# Reading a nanobody interface, one candidate at a time

The target is the 4Fe-4S Mo/W bis-MGD-type domain-containing protein from Tissierella, and the binder is a nanobody. Residues in both are numbered sequentially along the chain shown.

Target sequence: MQCQICPMKCELNIEENKEDNSYKVSGNRCPQGQKYALKEMTEPSRVVFSRVLLDSGPMSRLHVKTDDIVPSYLKDKFIEIIENTRVKAPVSKGAIIIEDIMNTGINVISTRKVNKI

Starting nanobody sequence: QVQLQESGGGLVQPGGSLRLSCAASGSISSNARRGWYRQPPGKQREWVATISRIGTAYYADSVKGRFAISRDNAKNTVYLQMNDLKPEDTAVYYCNAHGFGISSWGQGTQVTVSS

In silico complex, binder last:
Amino acid sequence: MQCQICPMKCELNIEENKEDNSYKVSGNRCPQGQKYALKEMTEPSRVVFSRVLLDSGPMSRLHVKTDDIVPSYLKDKFIEIIENTRVKAPVSKGAIIIEDIMNTGINVISTRKVNKI
Amino acid sequence: QVQLQESGGGLVQPGGSLRLSCAASGSISSNARRGWYRQPPGKQREWVATISRIGTAYYADSVKGRFAISRDNAKNTVYLQMNDLKPEDTAVYYCNAHGFGISSWGQGTQVTVSS
């Protein structure tokens, strides 16, 4: 598993202890690499739903989602980026709002069509 | 390391169909955004289609409605169904895997559409 926390891109090794359902992490160069590996192993990857700021539309925010599952350790950072992103109406359903967010290959897309007001 | 291998290219008449396959071996790219690009003779490589791990697909305008991208995550394979082929679809088709700062490319497969 490659750590995604910093530019070091440490190669992490994960060993499972089946008796207590715990994990041992090695190969990290900082404590955050261990936290990354443990969080990834214990929380499932999911599609992230959030809202961006919307200008010239019928409401002030536009509902968006990721077009792929997102590792749990990136969820908070994705939400931070998304909530600080601003777009202008009109927006079509499925339009890419943020392409390749954090260089992950994941897009953030609109869940709905909104007309300009 | 990640290796991508295209197959399914060949010679076809205008209006015909081909199905390209891209098998991936290795660890990371099997879960990455997968795509098809093509390089027509004497032109730059151009984007054709991409698909996310959960099936969200995108197409270039020039192929929309004629091509369909799909993936089989259990086989680590991505497909491009190409219908209603035209001479301008003649190119070397490359598959791609991209995610988490890593991009990988196949060696390409030739598609020739000629009367």

Every structure here is a computed model, and each change in binding is a prediction, not a laboratory measurement.

1. What happens when the starting design takes the mutation T to V at position 56, in CDR2? It is expected to enhance affinity, so this candidate becomes the current lead. The binder's T56 makes a side-chain hydrogen bond to the backbone of target residue D67 and also rests against D67. V56 keeps the packing but gives up the hydrogen bond, so the contacts alone do not account for the gain. A plausible inference is that valine, similar in size to threonine but less polar, is less costly to bury here.

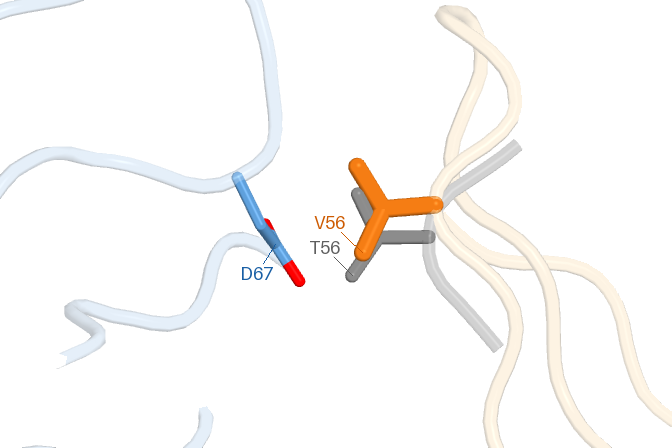
T to V at position 56, beside target residue D67, with the old side chain in gray, the new one in orange and the target in blue. Here and below, any dashes link polar atoms that lie close in one sampled model; only those that persist from model to model count as bonds in the text.

2. Starting from that lead, what does F to L at position 100, in CDR3, do? The candidate is expected to reduce affinity greatly, and the lead stays as it was. In the lead, F100 lies against target residues P71 and T104, while its backbone pairs with the backbone of N103. L100 holds no lasting contact with the target, and the whole binder shifts. Elsewhere, the binder's R53 loses its salt bridge with D68 and its hydrogen bond to the backbone of I69. Leucine is also nonpolar, so the likely shortfall is the missing aromatic ring.

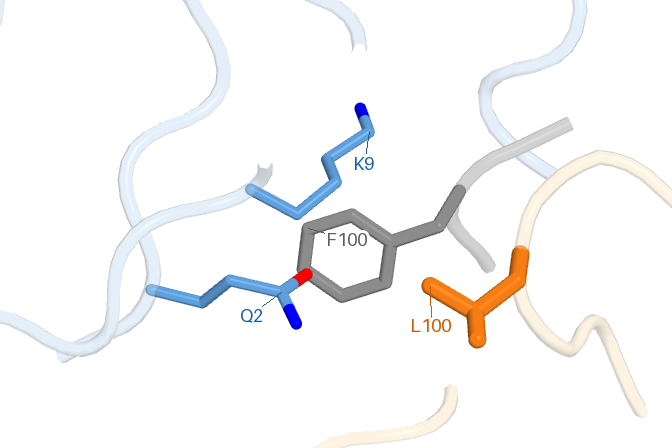
F to L at position 100, with the old binder laid onto the new pose and target residues Q2 and K9 drawn.

3. How does the same lead respond to G to F at position 99, the CDR3 residue next door? This mutation, too, is expected to reduce affinity greatly, and it is not carried forward. G99 only grazes target residues N103, T104 and G105. F99 keeps no steady contact with them, and the binder moves. R53 loses its links to D68 and to the backbone of I69, and the binder's H98 loses its hydrogen bond to D100. The probable reason is size: a large ring replaces a residue with no side chain at a close approach to the target.

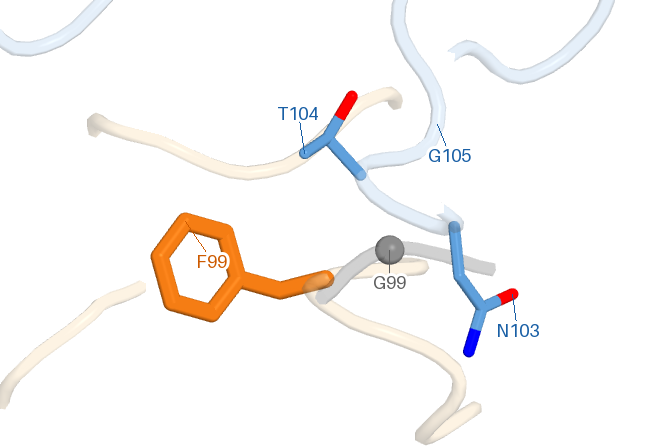
G to F at position 99, near target residues N103, T104 and G105.

4. Can a mutation away from the direct contacts matter, such as G to Q at position 26, in CDR1? Here it is expected to reduce affinity, though not as severely as the previous candidate, and the current lead remains in place. Neither G26 nor Q26 has a steady contact with the target. The differences appear in CDR2, where S52 no longer rests against D67, and R53 loses both its salt bridge with D68 and its hydrogen bond to the backbone of I69. Those losses fit a weaker prediction, but the contacts do not show how position 26 causes them.

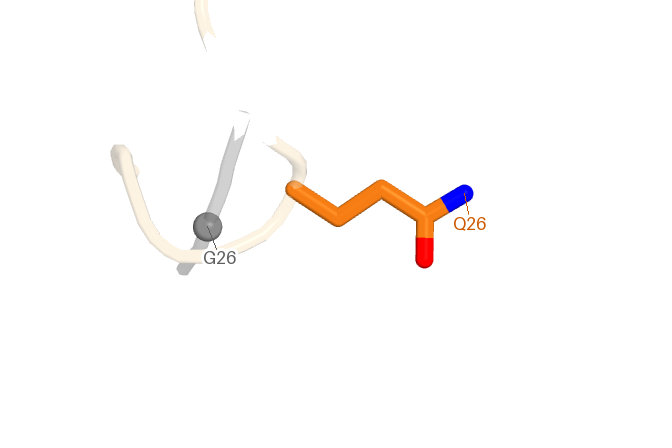
G to Q at position 26, with the old binder laid onto the new pose and no target residue close enough to be drawn.

5. Position 56 now holds valine; what if it goes from V to H? The mutation is expected to reduce affinity, and the lead keeps V56. Both side chains rest against the target's D67, so the listed contacts offer no explanation. One inference consistent with the earlier threonine-to-valine result is that this spot favors a compact, nonpolar side chain: histidine is both larger and more polar.

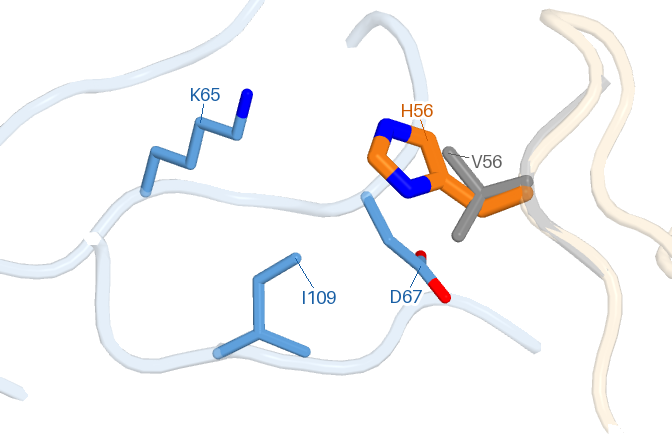
V to H at position 56, with target residues K65, D67 and I109 drawn.

6. Does the CDR2 residue at position 58 need its ring, or will Y to N do? With asparagine there, the candidate is expected to reduce affinity, so Y58 stays in the lead. Y58 hydrogen-bonds to the target's D67 and lies against I96. N58 still touches I96 but has no bond to D67, and the hydrogen bond from R53 to the backbone of I69 is lost as well. Asparagine is polar enough to hydrogen-bond, so its smaller size is the likelier problem.

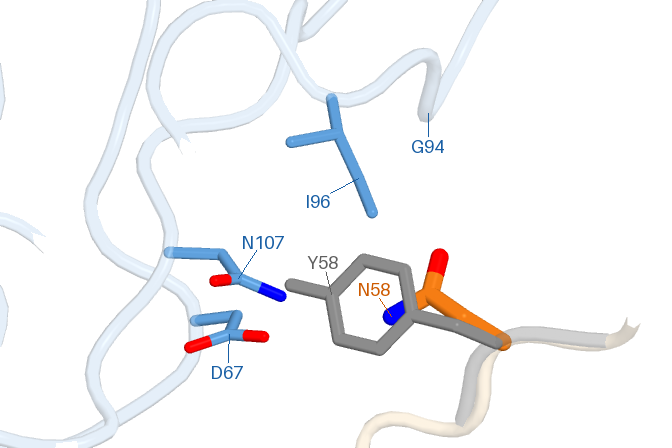
Y to N at position 58, with the old binder laid onto the new pose and target residues D67, G94, I96 and N107 drawn.

7. What follows when two mutations arrive together, V to L at position 56 and F to L at position 100? The pair is expected to reduce affinity greatly, and neither is carried forward. In the lead, V56 rests against D67, while F100 touches P71 and T104 and pairs through its backbone with N103. The model offers no placement of the double mutant that can be trusted, so its new contacts cannot be read. F100L alone already brought a large predicted loss in this same lead, which could be enough to explain the result. What V56L contributes remains unknown.

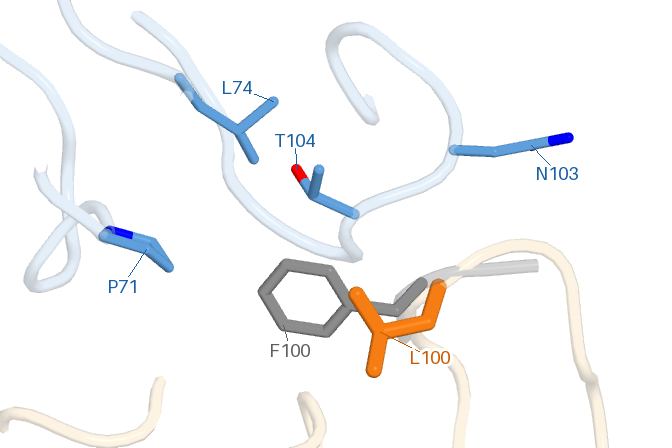
F to L at position 100 in the double mutant, laid onto the earlier design's pose, with target residues P71, L74, N103 and T104 drawn.

8. How much freedom is there at position 52, in CDR2, when S becomes N? This candidate is expected to reduce affinity greatly, leaving the current lead unchanged. The side chain of S52 hydrogen-bonds to the backbone of D67 and sits against both D67 and D68. With N52, the model no longer gives a dependable binding arrangement. Asparagine is also polar, so its extra bulk is a reasonable suspect, though without a reliable pose this cannot be checked.

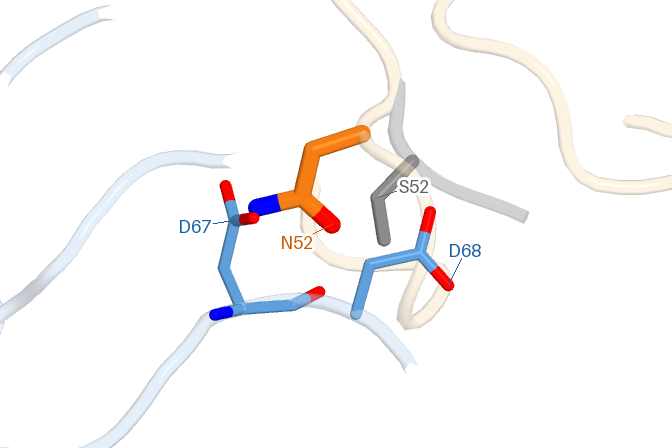
S to N at position 52, laid onto the earlier design's pose, with target residues D67 and D68 drawn.

9. And if position 53, also in CDR2, changes from R to P? The mutation is expected to reduce affinity greatly, and R53 is retained. In the lead, R53 is busy: its backbone hydrogen-bonds to D68, while its side chain forms a salt bridge with D68, rests against it and hydrogen-bonds to the backbone of I69. The P53 candidate has no placement reliable enough to compare. Proline has no polar side-chain group to replace those bonds, and its ring stiffens the loop; either could plausibly contribute.

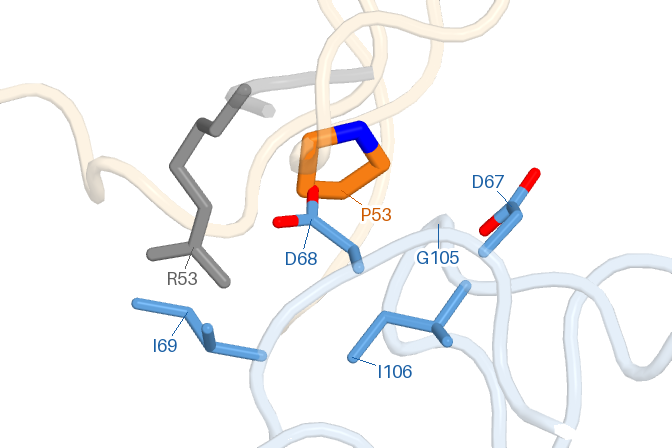
R to P at position 53, laid onto the earlier design's pose, with target residues D67, D68, I69, G105 and I106 drawn.

10. In CDR3, what does H to Y at position 98 change? It is expected to enhance affinity, and the candidate becomes the current lead. H98 hydrogen-bonds to the target's D100 and rests against it. Y98 keeps both interactions and also reaches G105. Nearby, F100 trades its contact with P71 for one with L74. Tyrosine's larger aromatic ring, still able to hydrogen-bond, probably offers more surface without sacrificing the link to D100.

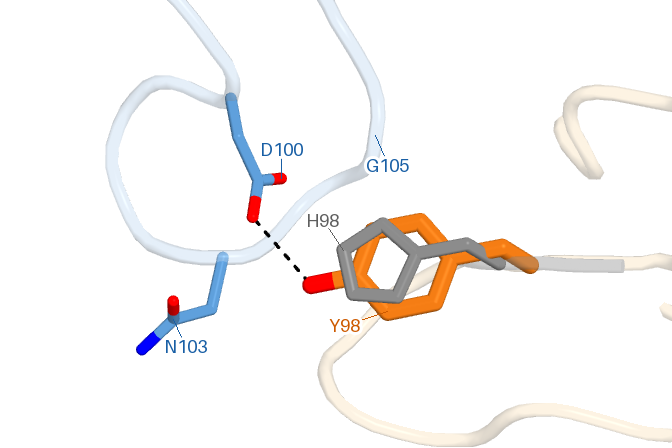
H to Y at position 98, near target residues D100, N103 and G105.

11. Now two CDR2 mutations enter the new lead together: R to S at position 53 and Y to H at position 58. Is the pair helpful? It is expected to enhance affinity, and both mutations are carried forward. In this lead, R53 has a backbone hydrogen bond to D68 and lies against I69. S53 keeps that bond and adds a side-chain hydrogen bond to D68, but loses the I69 contact. H58 preserves Y58's hydrogen bond to D67 and its packing against I96, while F100 gains contact with I5. Histidine, like tyrosine, combines a ring with hydrogen-bonding ability, which may be why it is tolerated. Which mutation drives the gain cannot be told.

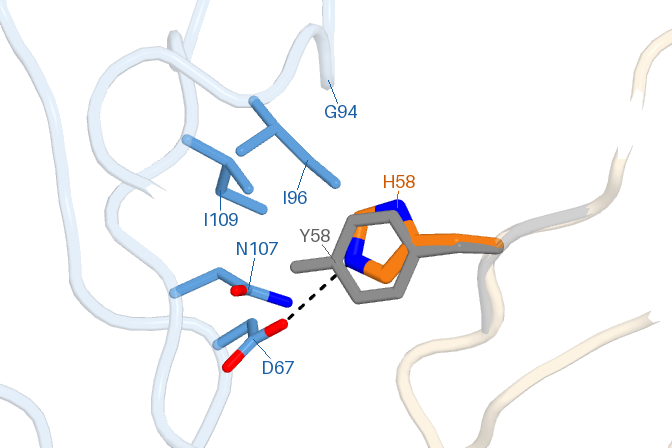
Y to H at position 58, with the old binder laid onto the new pose and target residues D67, G94, I96, N107 and I109 drawn.

12. What if N to F at position 31, in CDR1, is combined with F to T at position 100? Together they are expected to reduce affinity greatly, so the lead stands. N31 hydrogen-bonds to the target's Q4 and rests against it. F100 now lies among I5, C6, L74 and T104, with its backbone still paired to N103. No trustworthy pose emerges for the double mutant. Threonine is smaller than phenylalanine and lacks its ring, a likely handicap, but the pair does not reveal how much of the loss belongs to either position.

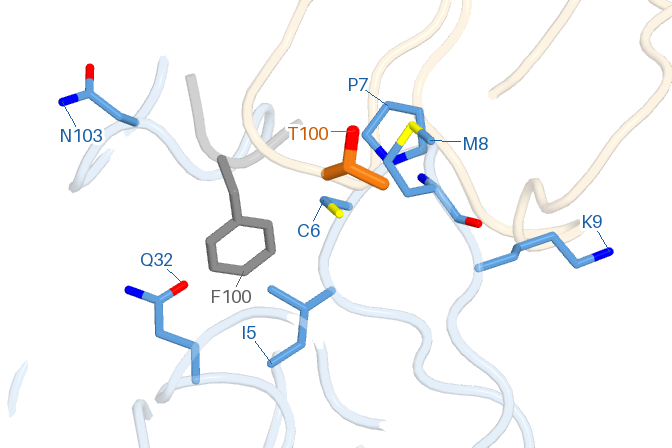
F to T at position 100 in the double mutant, laid onto the earlier design's pose, with target residues I5, C6, P7, M8, K9, Q32 and N103 drawn.

13. Will histidine serve in place of arginine at position 33, in CDR1? This R to H mutation is expected to reduce affinity greatly, and the lead keeps R33. The only contact listed for R33 in the current lead is packing against G105, and the H33 model has no dependable pose. That single contact hardly explains so large a drop. In the starting design, however, R33 also formed a salt bridge with D67, so the loss of a long, firmly positive side chain near an acidic residue may matter.

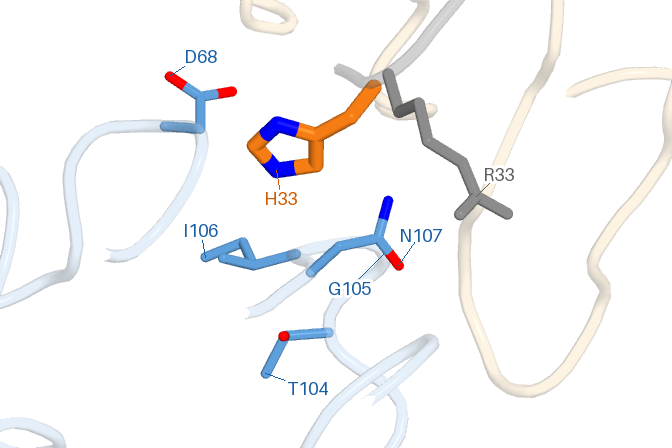
R to H at position 33, with target residues D68, T104, G105, I106 and N107 drawn.

14. What about a different replacement at position 33, R to Q, accompanied by I to V at position 28, also in CDR1? The pair is expected to reduce affinity greatly, and neither mutation is kept. I28 makes only fleeting contact with P7 and K9, while R33 sits against G105. Again, the model settles on no pose worth reading. Glutamine lacks arginine's positive charge, in keeping with the idea raised by histidine, but I28V was not tested alone, so the blame cannot be assigned with certainty.

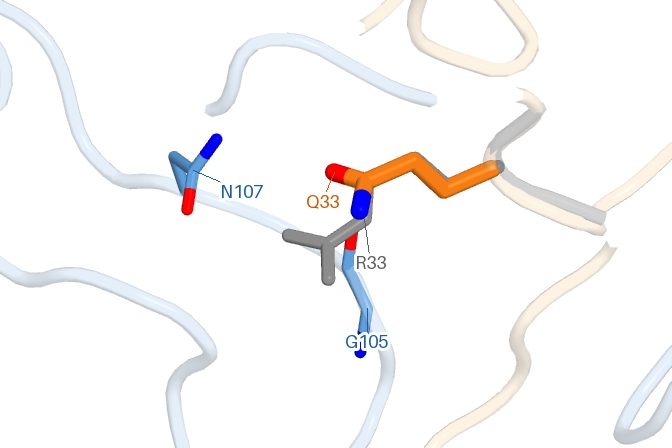
R to Q at position 33 in the double mutant, laid onto the earlier design's pose, with target residues G105 and N107 drawn.

15. Does adding a positive charge at position 27, in CDR1, through S to R, make a difference? Affinity is expected to stay about the same, and the current lead is kept. S27 has only marginal contact with P7, M8 and K9, and R27 has no steady contact at all. With so little interaction to lose and none gained, a neutral prediction is unsurprising.

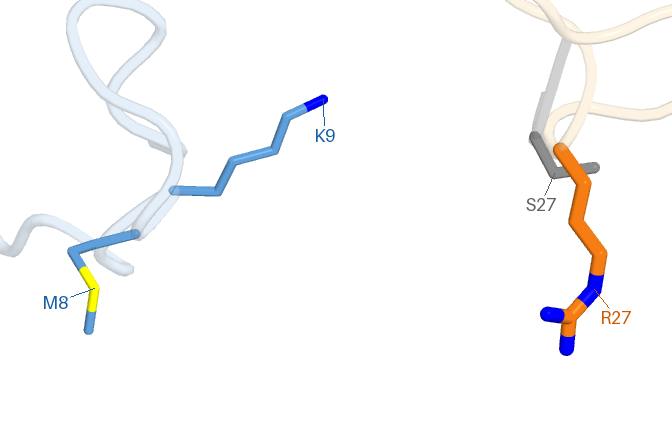
S to R at position 27, near target residues M8 and K9.

16. Can a polar side chain take over at position 100, with F changed to Q and nothing else altered? The candidate is expected to reduce affinity greatly, and F100 remains. It touches I5, C6, L74 and T104, and its backbone pairs with that of N103. With Q100, the binding arrangement is no longer modelled reliably. Glutamine brings polarity and no ring to a largely nonpolar patch, a probable mismatch. Since this mutation comes alone, the predicted loss belongs to position 100.

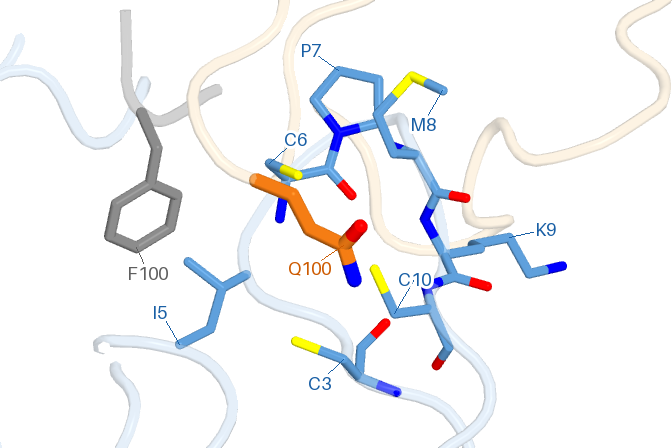
F to Q at position 100, laid onto the earlier design's pose, with target residues C3, I5, C6, P7, M8, K9 and C10 drawn.

17. Target residue D100 is acidic, so how does Y to K at position 98 fare? It is expected to reduce affinity greatly, and the lead keeps Y98. Y98 hydrogen-bonds to D100 and rests against both D100 and G105; K98 has no steady contact with the target. An opposite charge is evidently not enough in this model. Lysine lacks the aromatic ring shared by tyrosine and the earlier histidine, which may be what this position needs.

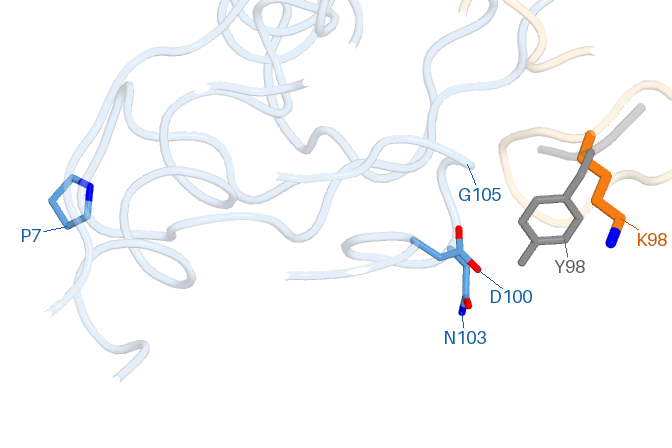
Y to K at position 98, with target residues P7, D100, N103 and G105 drawn.

The best design overall is therefore the lead that came from the paired R53S and Y58H candidate. It carries T56V, R53S, Y58H and H98Y, and is expected to enhance affinity greatly relative to the starting design.

Final nanobody sequence: QVQLQESGGGLVQPGGSLRLSCAASGSISSNARRGWYRQPPGKQREWVATISSIGVAHYADSVKGRFAISRDNAKNTVYLQMNDLKPEDTAVYYCNAYGFGISSWGQGTQVTVSS

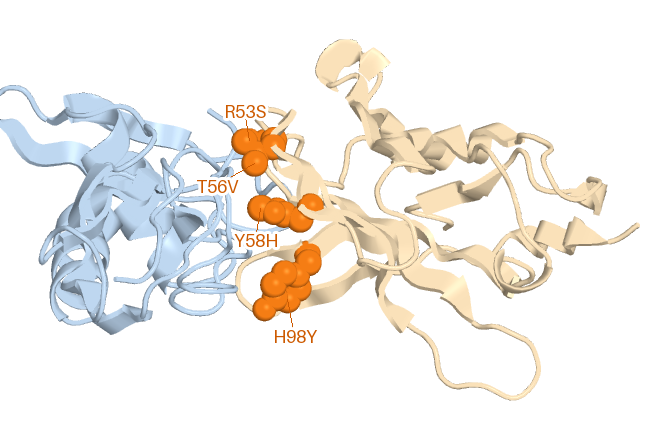
The whole final complex, with the target in pale blue, the binder in pale orange and the side chains that differ from the start shown as orange spheres.

What this target wants from a binder, so far as the predictions go, is a CDR3 built around two aromatic residues. Position 100 favors phenylalanine against the patch formed by I5, C6, L74 and T104; leucine and glutamine each fail there alone, and threonine fails in company. Position 98 favors tyrosine, which combines a ring with a hydrogen bond to D100. Histidine is serviceable, but lysine is not. Between them, position 99 is best left as glycine, since the one large side chain tried there is strongly disfavored.

CDR2 meets the acidic pair D67 and D68 with small or hydrogen-bonding side chains. Serine suits position 52, where asparagine fails. Position 53 accepts arginine or serine but not proline. Position 58 favors a ring that can hydrogen-bond to D67, either tyrosine or histidine, over asparagine. Because S53 and H58 arrived together, their separate merits remain open. At position 56, valine is preferred to threonine and histidine; leucine was never isolated.

In CDR1, the predictions favor keeping arginine at position 33: histidine fails alone, and glutamine fails alongside I28V. N31 has a useful-looking bond to Q4, but its replacement was tested only together with a change at position 100. Glycine is preferred to glutamine at position 26, while position 27 tolerates serine or arginine. Above all, the predictions advise against trading away the CDR3 rings, crowding the tight spots at positions 52 and 99, or assuming that a charge opposite to the target's can replace a well-fitting side chain.